The target is a polyketide cyclase from Actinomycetes, and the sequence used here may be a single domain of it.

Target sequence: MPRVFVFHHRWMLAQSPQEVIRVLADVEGYPRWWPQVRSVERLDATSGRARIRSLIPLTLHVVLAPEVEDREGGVLQVGLSGDLVGWARWTVRPHEGGAVAVFEQQARVAPRLERAATLASVVLRANHAWMMRQGCRGLARELTRRR

Starting design, a 94-residue minibinder: DKAEVEFEYKLEDGNPEEVLKFIFEFMRRGRDFEDQFEGFKVLMEEFSKAGLFDEKVYEVFEELIEEFEERFGGHHDEDIEELEELLRRLFRRR

The site pairs a target loop, Arg53 to Thr59, with a helical stretch from Arg112 to Arg137. Arginines border a hydrophobic surface that includes Leu55, Ile56, Pro57, Leu119, Val122, Val123 and Trp130. The binder faces it with three helices and their adjoining loops. All structures and binding effects here are computed, not measured.

The first candidate, E4Q/E38R/V42T/F47Q, is expected to weaken binding greatly. In the starting design, binder Glu4 and Glu38 form salt bridges with target Arg53 and Arg133, while Val42 and Phe47 lie against the target's helical stretch. The variant cannot be placed reliably, so its contacts are unknown. Losing two acids and making two hydrophobic contacts polar could both contribute.

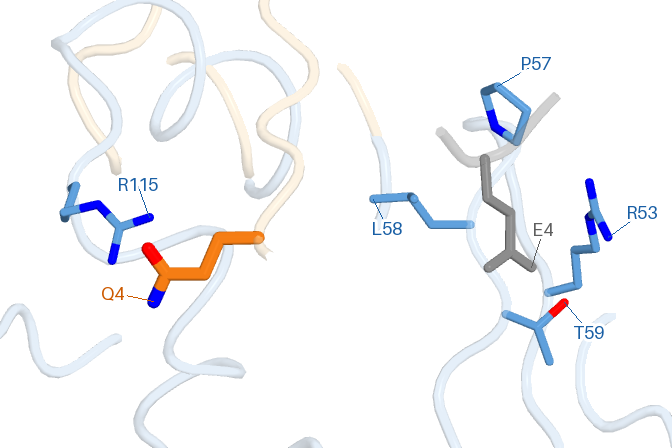
E4Q overlaid on the earlier pose near target Arg53, Pro57, Leu58 and Thr59, with the old side chain gray, the new one orange and target residues blue. Each close-up shows one of several predicted models, with close polar atoms joined by dashes; the discussion ignores those that don't recur across predictions.

Grafting E4I/I23R/F26L/L43Y onto the starting design sharply loosens its predicted grip. Binder Ile23, Phe26 and Leu43 originally share the work of covering target Leu55, Ile56 and their neighbours. No dependable pose emerges for the variant. An arginine in that hydrophobic cluster is a plausible cause, though it cannot be separated from the other edits.

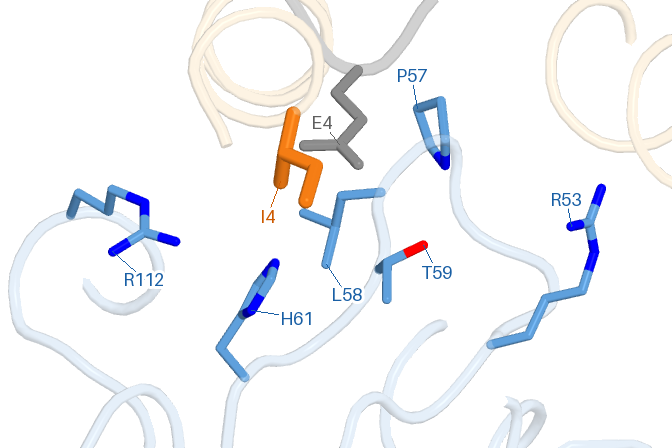
E4I beside target Arg53, Pro57, Leu58, Thr59 and Arg112.

In the D35L variant, modelled recognition of the target is far poorer than in the starting design. Asp35, in the binder's third helix, rests against target Trp130 and makes a backbone hydrogen bond to it. With leucine, the binder's position becomes uncertain. This lone edit suggests that a short polar side chain suits the spot better than a bulkier hydrophobic one, even beside an aromatic ring.

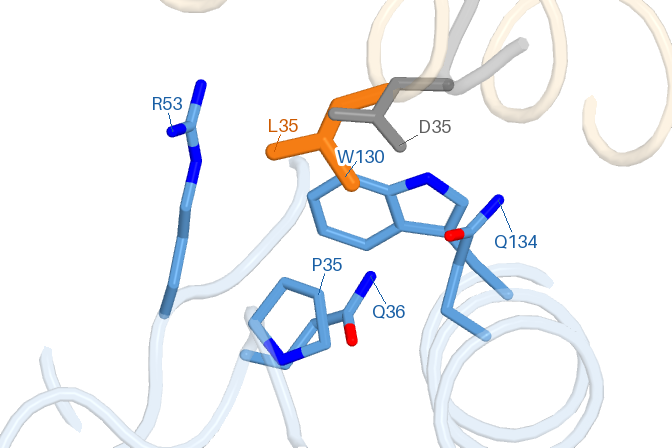
D35L with target Trp130, Gln134, Pro35 and Gln36.

F7W/N15L/F22Y/K41D is classed by prediction as strongly affinity-reducing. Binder Phe7 and Phe22 both meet target Pro57 beforehand, Asn15 grazes target Leu119, and Lys41 sits near the like charge of target Arg133. The enlarged rings may crowd the target loop, but there is no trustworthy pose in which to check this.

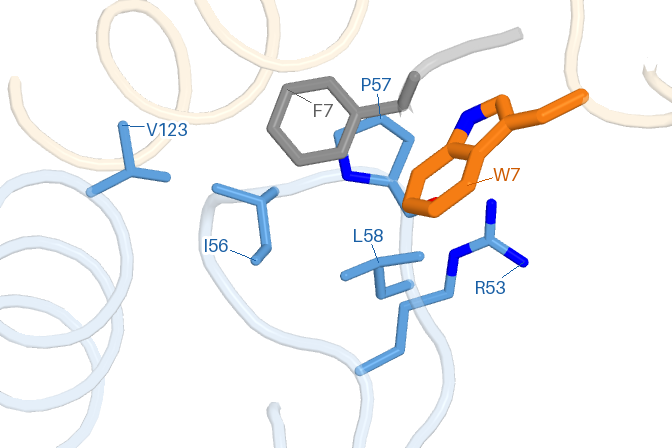
F7W overlaid on the earlier pose near target Ile56, Pro57, Leu58 and Val123.

With N15F/F22V installed, the design is predicted to be a much inferior binder. Valine removes the second-helix ring that meets target Pro57, and phenylalanine adds bulk to a binder loop near target Leu119. The new contacts cannot be resolved, and either edit could be responsible.

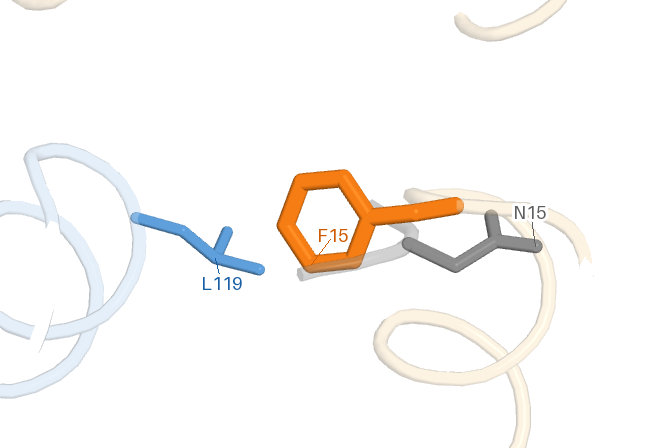
N15F overlaid on the earlier pose beside target Leu119.

Upon E34R/A50R, the complex is computed to form far less readily. In the binder's third helix, Glu34 originally pairs with target Arg137 and Ala50 touches target Val122. The variant has no clear placement. Adding positive charges opposite an arginine-rich surface probably causes repulsion.

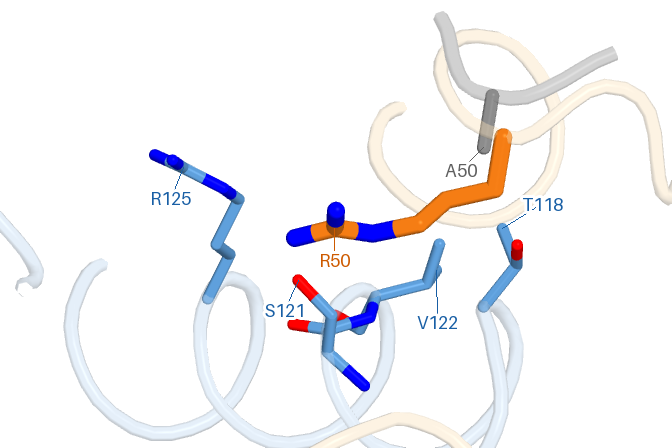
A50R overlaid on the earlier pose near target Thr118, Ser121, Val122 and Arg125.

D1W/E45Q/F47S/L52P is expected to weaken binding severely, leaving the starting design as the best design so far. Binder positions 1 and 45 lose their salt bridges to target Arg53 and Arg133. Where binder Phe47 and Leu52 cover target Leu119 and Val122, serine only brushes Val122 and proline makes no lasting contact. The binder also shifts, parting its Phe26 from target Arg53 and its Glu34 from target Arg137. The combined losses likely explain the drop.

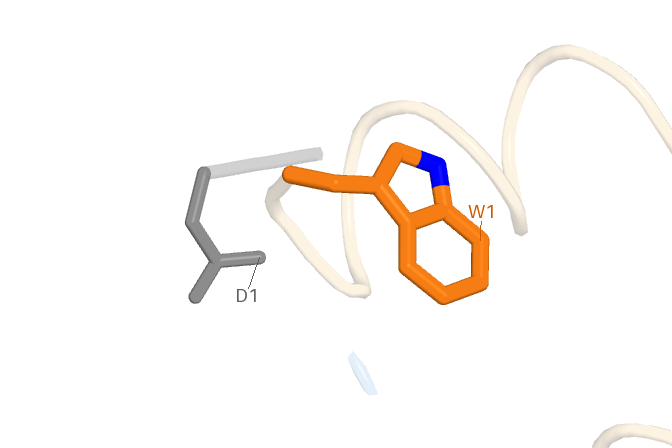
D1W with the old binder overlaid on the new pose and no target residue near enough to draw.

Adding F26Y/Q36I to the starting design improves its predicted grip, and this becomes the best design so far. In the binder's second helix, Tyr26 keeps the ring contacts with target Leu55, Ile56 and Pro57, and now hydrogen bonds to target Arg53 where phenylalanine only leans on it. That bond is a plausible source of the gain, although the edits are not tested apart. Binder position 36 has no persistent target contact with either residue, and binder Glu4 gives up a hydrogen bond to target Thr59 while still holding its backbone.

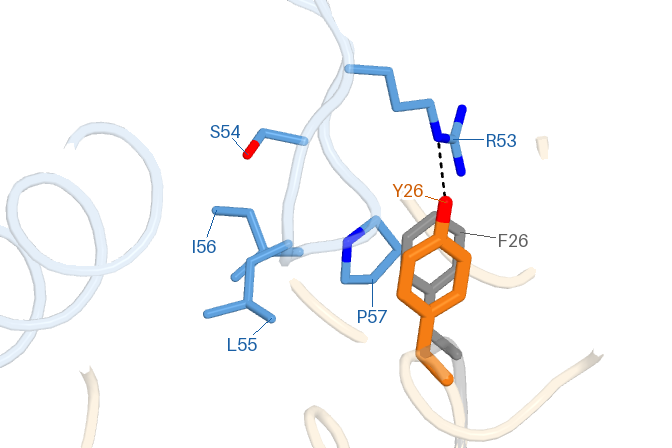
F26Y against target Arg53, Ser54, Leu55, Ile56 and Pro57.

In the E4D/L43V variant, predicted recognition is much poorer than in the best design so far. Binder Asp4 retains the links to target Arg53, Pro57 and the Thr59 backbone but no longer reaches Leu58. Binder Val43 only skims target Leu55 and Ala126, which leucine contacts properly. Both edits keep the chemistry and shorten the side chain, which suggests that reach matters at one or both positions.

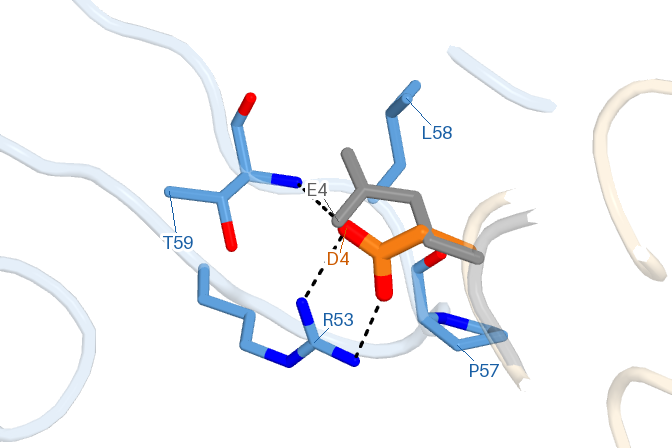
E4D beside target Arg53, Pro57, Leu58 and Thr59.

N15D is computed to be roughly affinity-neutral and is not carried forward. Both asparagine and aspartate make only glancing contact with target Leu119 from this binder loop, so the new charge appears to find no partner.

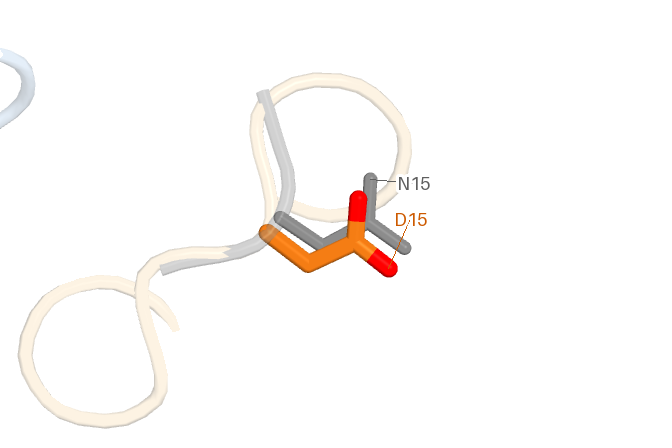
N15D, with no target residue close enough to show.

With A3D/F7L/E34D/V42L installed, the design is predicted to be a superior binder, and all four edits are kept. In the binder's first helix, Asp3 meets target Pro57 more fully than alanine does, while Leu7 holds target Ile56 and Pro57 but releases Val123. In the third helix, Leu42 stays on target Ala129, Trp130 and Arg133 but leaves Ala126. Binder position 34, already disengaged, remains so.

Elsewhere, binder Glu12 gains a salt bridge with target Arg115, Glu38 settles against target Arg133, and Lys41 is no longer close to that arginine. Binder Leu43 loses target Leu55. Better charge pairing may account for the gain, but no single edit can be credited.

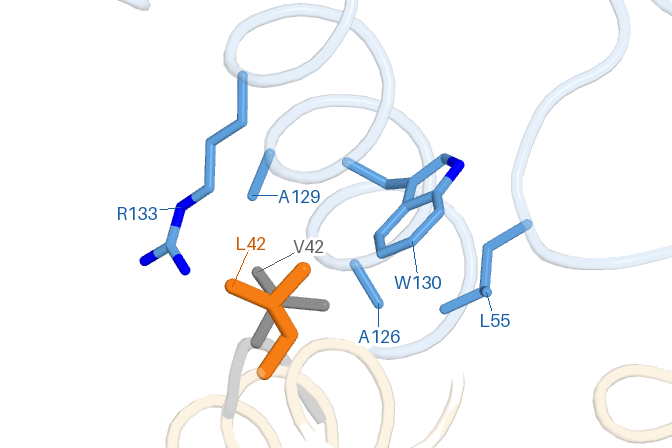
V42L among target Leu55, Ala126, Ala129, Trp130 and Arg133.

Upon G14F, the modelled complex forms much less readily than with the best design so far. Binder Gly14 lies in a loop and scarcely reaches target Leu119, and the variant yields no reliable pose, so contacts do not explain the result. The turn may need glycine's backbone freedom or lack room for a ring.

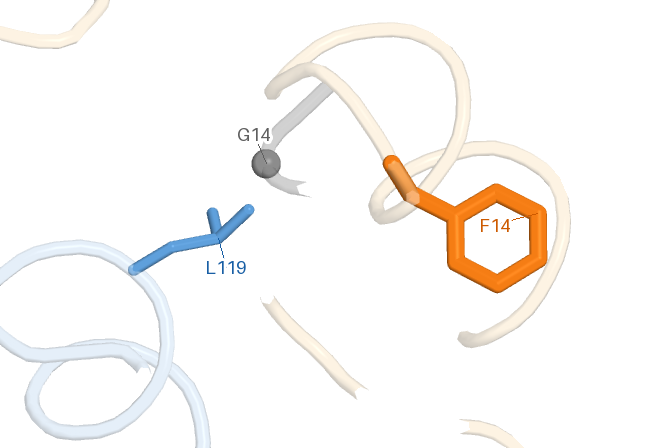
G14F overlaid on the earlier pose beside target Leu119.

F22L/Y26F/R31Y/L52I is expected to weaken binding and is set aside. Binder position 22 lets go of target Pro57, and position 26 loses both target Ile56 and the hydrogen bond to Arg53. In return, binder Tyr31 bonds to the backbone of target Ser54, which arginine only grazes here, Ile52 adds target Val122, and Leu43 regains target Leu55. The losses along the target loop seem to outweigh these gains.

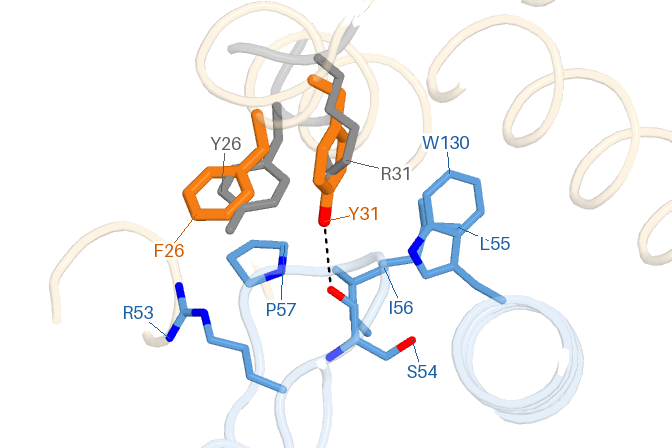
Y26F and R31Y with target Arg53 to Pro57 and Trp130.

Grafting K41E onto the best design so far tightens its predicted grip, and the edit is carried forward. Lysine at this third-helix position has no stable target partner, whereas glutamate forms a salt bridge with target Arg133. Binder Arg31 also comes to rest on target Trp130, while binder Glu12 loses its bridge to target Arg115. The gain belongs to this one edit and most likely reflects the new charge pair.

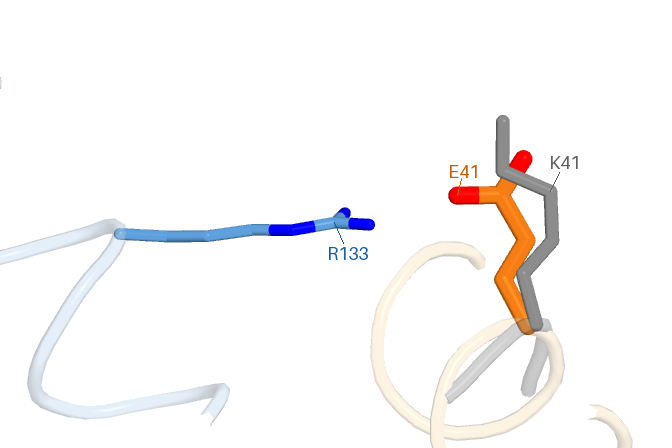
K41E beside target Arg133.

In the L42A/E46D variant, computed recognition falls far below that of the best design so far. Binder Ala42 reaches only target Ala126, giving up Ala129, Trp130 and Arg133. Binder Asp46 keeps target Arg125 and Ala126 and adds a hydrogen bond to the latter's backbone. Some contacts appear elsewhere, but binder Asp1 and Glu4 lose their bridges to target Arg53 and Arg112. Removing leucine's bulk is the likelier cause, though the pair does not isolate it.

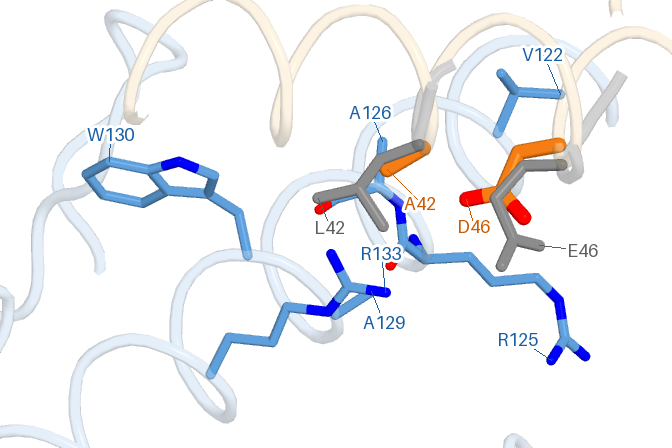
E46D and L42A near target Arg125, Ala126, Ala129, Trp130 and Arg133.

K49A is predicted to be about affinity-neutral and is not kept. Neither side chain engages the target consistently from this third-helix position. The bridge between binder Glu12 and target Arg115 returns without evident benefit.

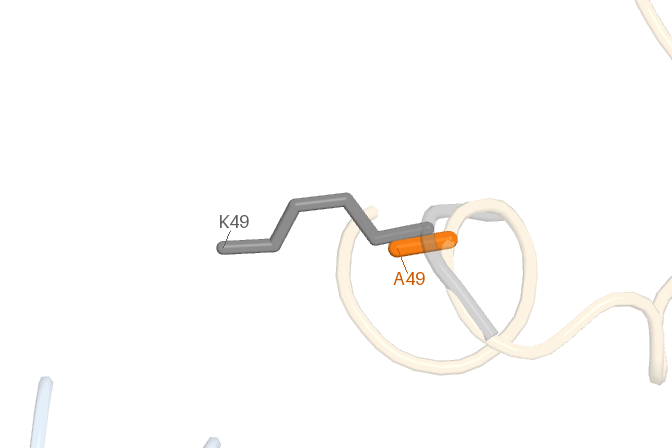
K49A, with no target residue within drawing range.

The best design overall is the K41E candidate, which carries A3D/F7L/F26Y/E34D/Q36I/K41E/V42L relative to the start. It is predicted to bind far better than the starting design, and its interface is modelled with confidence.

Final sequence: DKDEVELEYKLEDGNPEEVLKFIFEYMRRGRDFDDIFEGFELLMEEFSKAGLFDEKVYEVFEELIEEFEERFGGHHDEDIEELEELLRRLFRRR

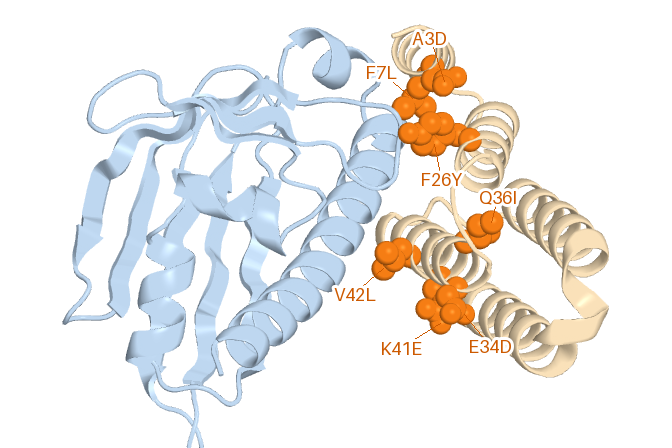
The final complex, with the target pale blue, the binder pale orange and side chains that differ from the start as orange spheres.

Against this target, the predictions favor a hydrophobic centre with an acidic rim. Binder Leu7, Phe22, Ile23, Tyr26 and Met27 cover target Leu55 to Pro57, with tyrosine offering both a ring and a hydrogen bond to Arg53. Binder Leu11, Val19, Phe47 and Leu52 surround target Leu119. Leucines at binder positions 42 and 43 cover the surface from target Ala126 to Trp130, and binder Arg31 and Asp35 flank that tryptophan. On the rim, binder Asp1 pairs with target Arg53, Glu4 and Glu8 with target Arg112, and Glu38 and Glu41 with target Arg133, with Glu38 also reaching Arg137.

The clearest predicted preferences, from single edits, are for glutamate over lysine at binder position 41, aspartate over leucine at 35 and glycine over phenylalanine at 14. More tentatively, the combined edits argue against adding arginines opposite the target's own, making the hydrophobic centre polar, or shortening the side chains at binder positions 4, 22, 42, 43 and 46.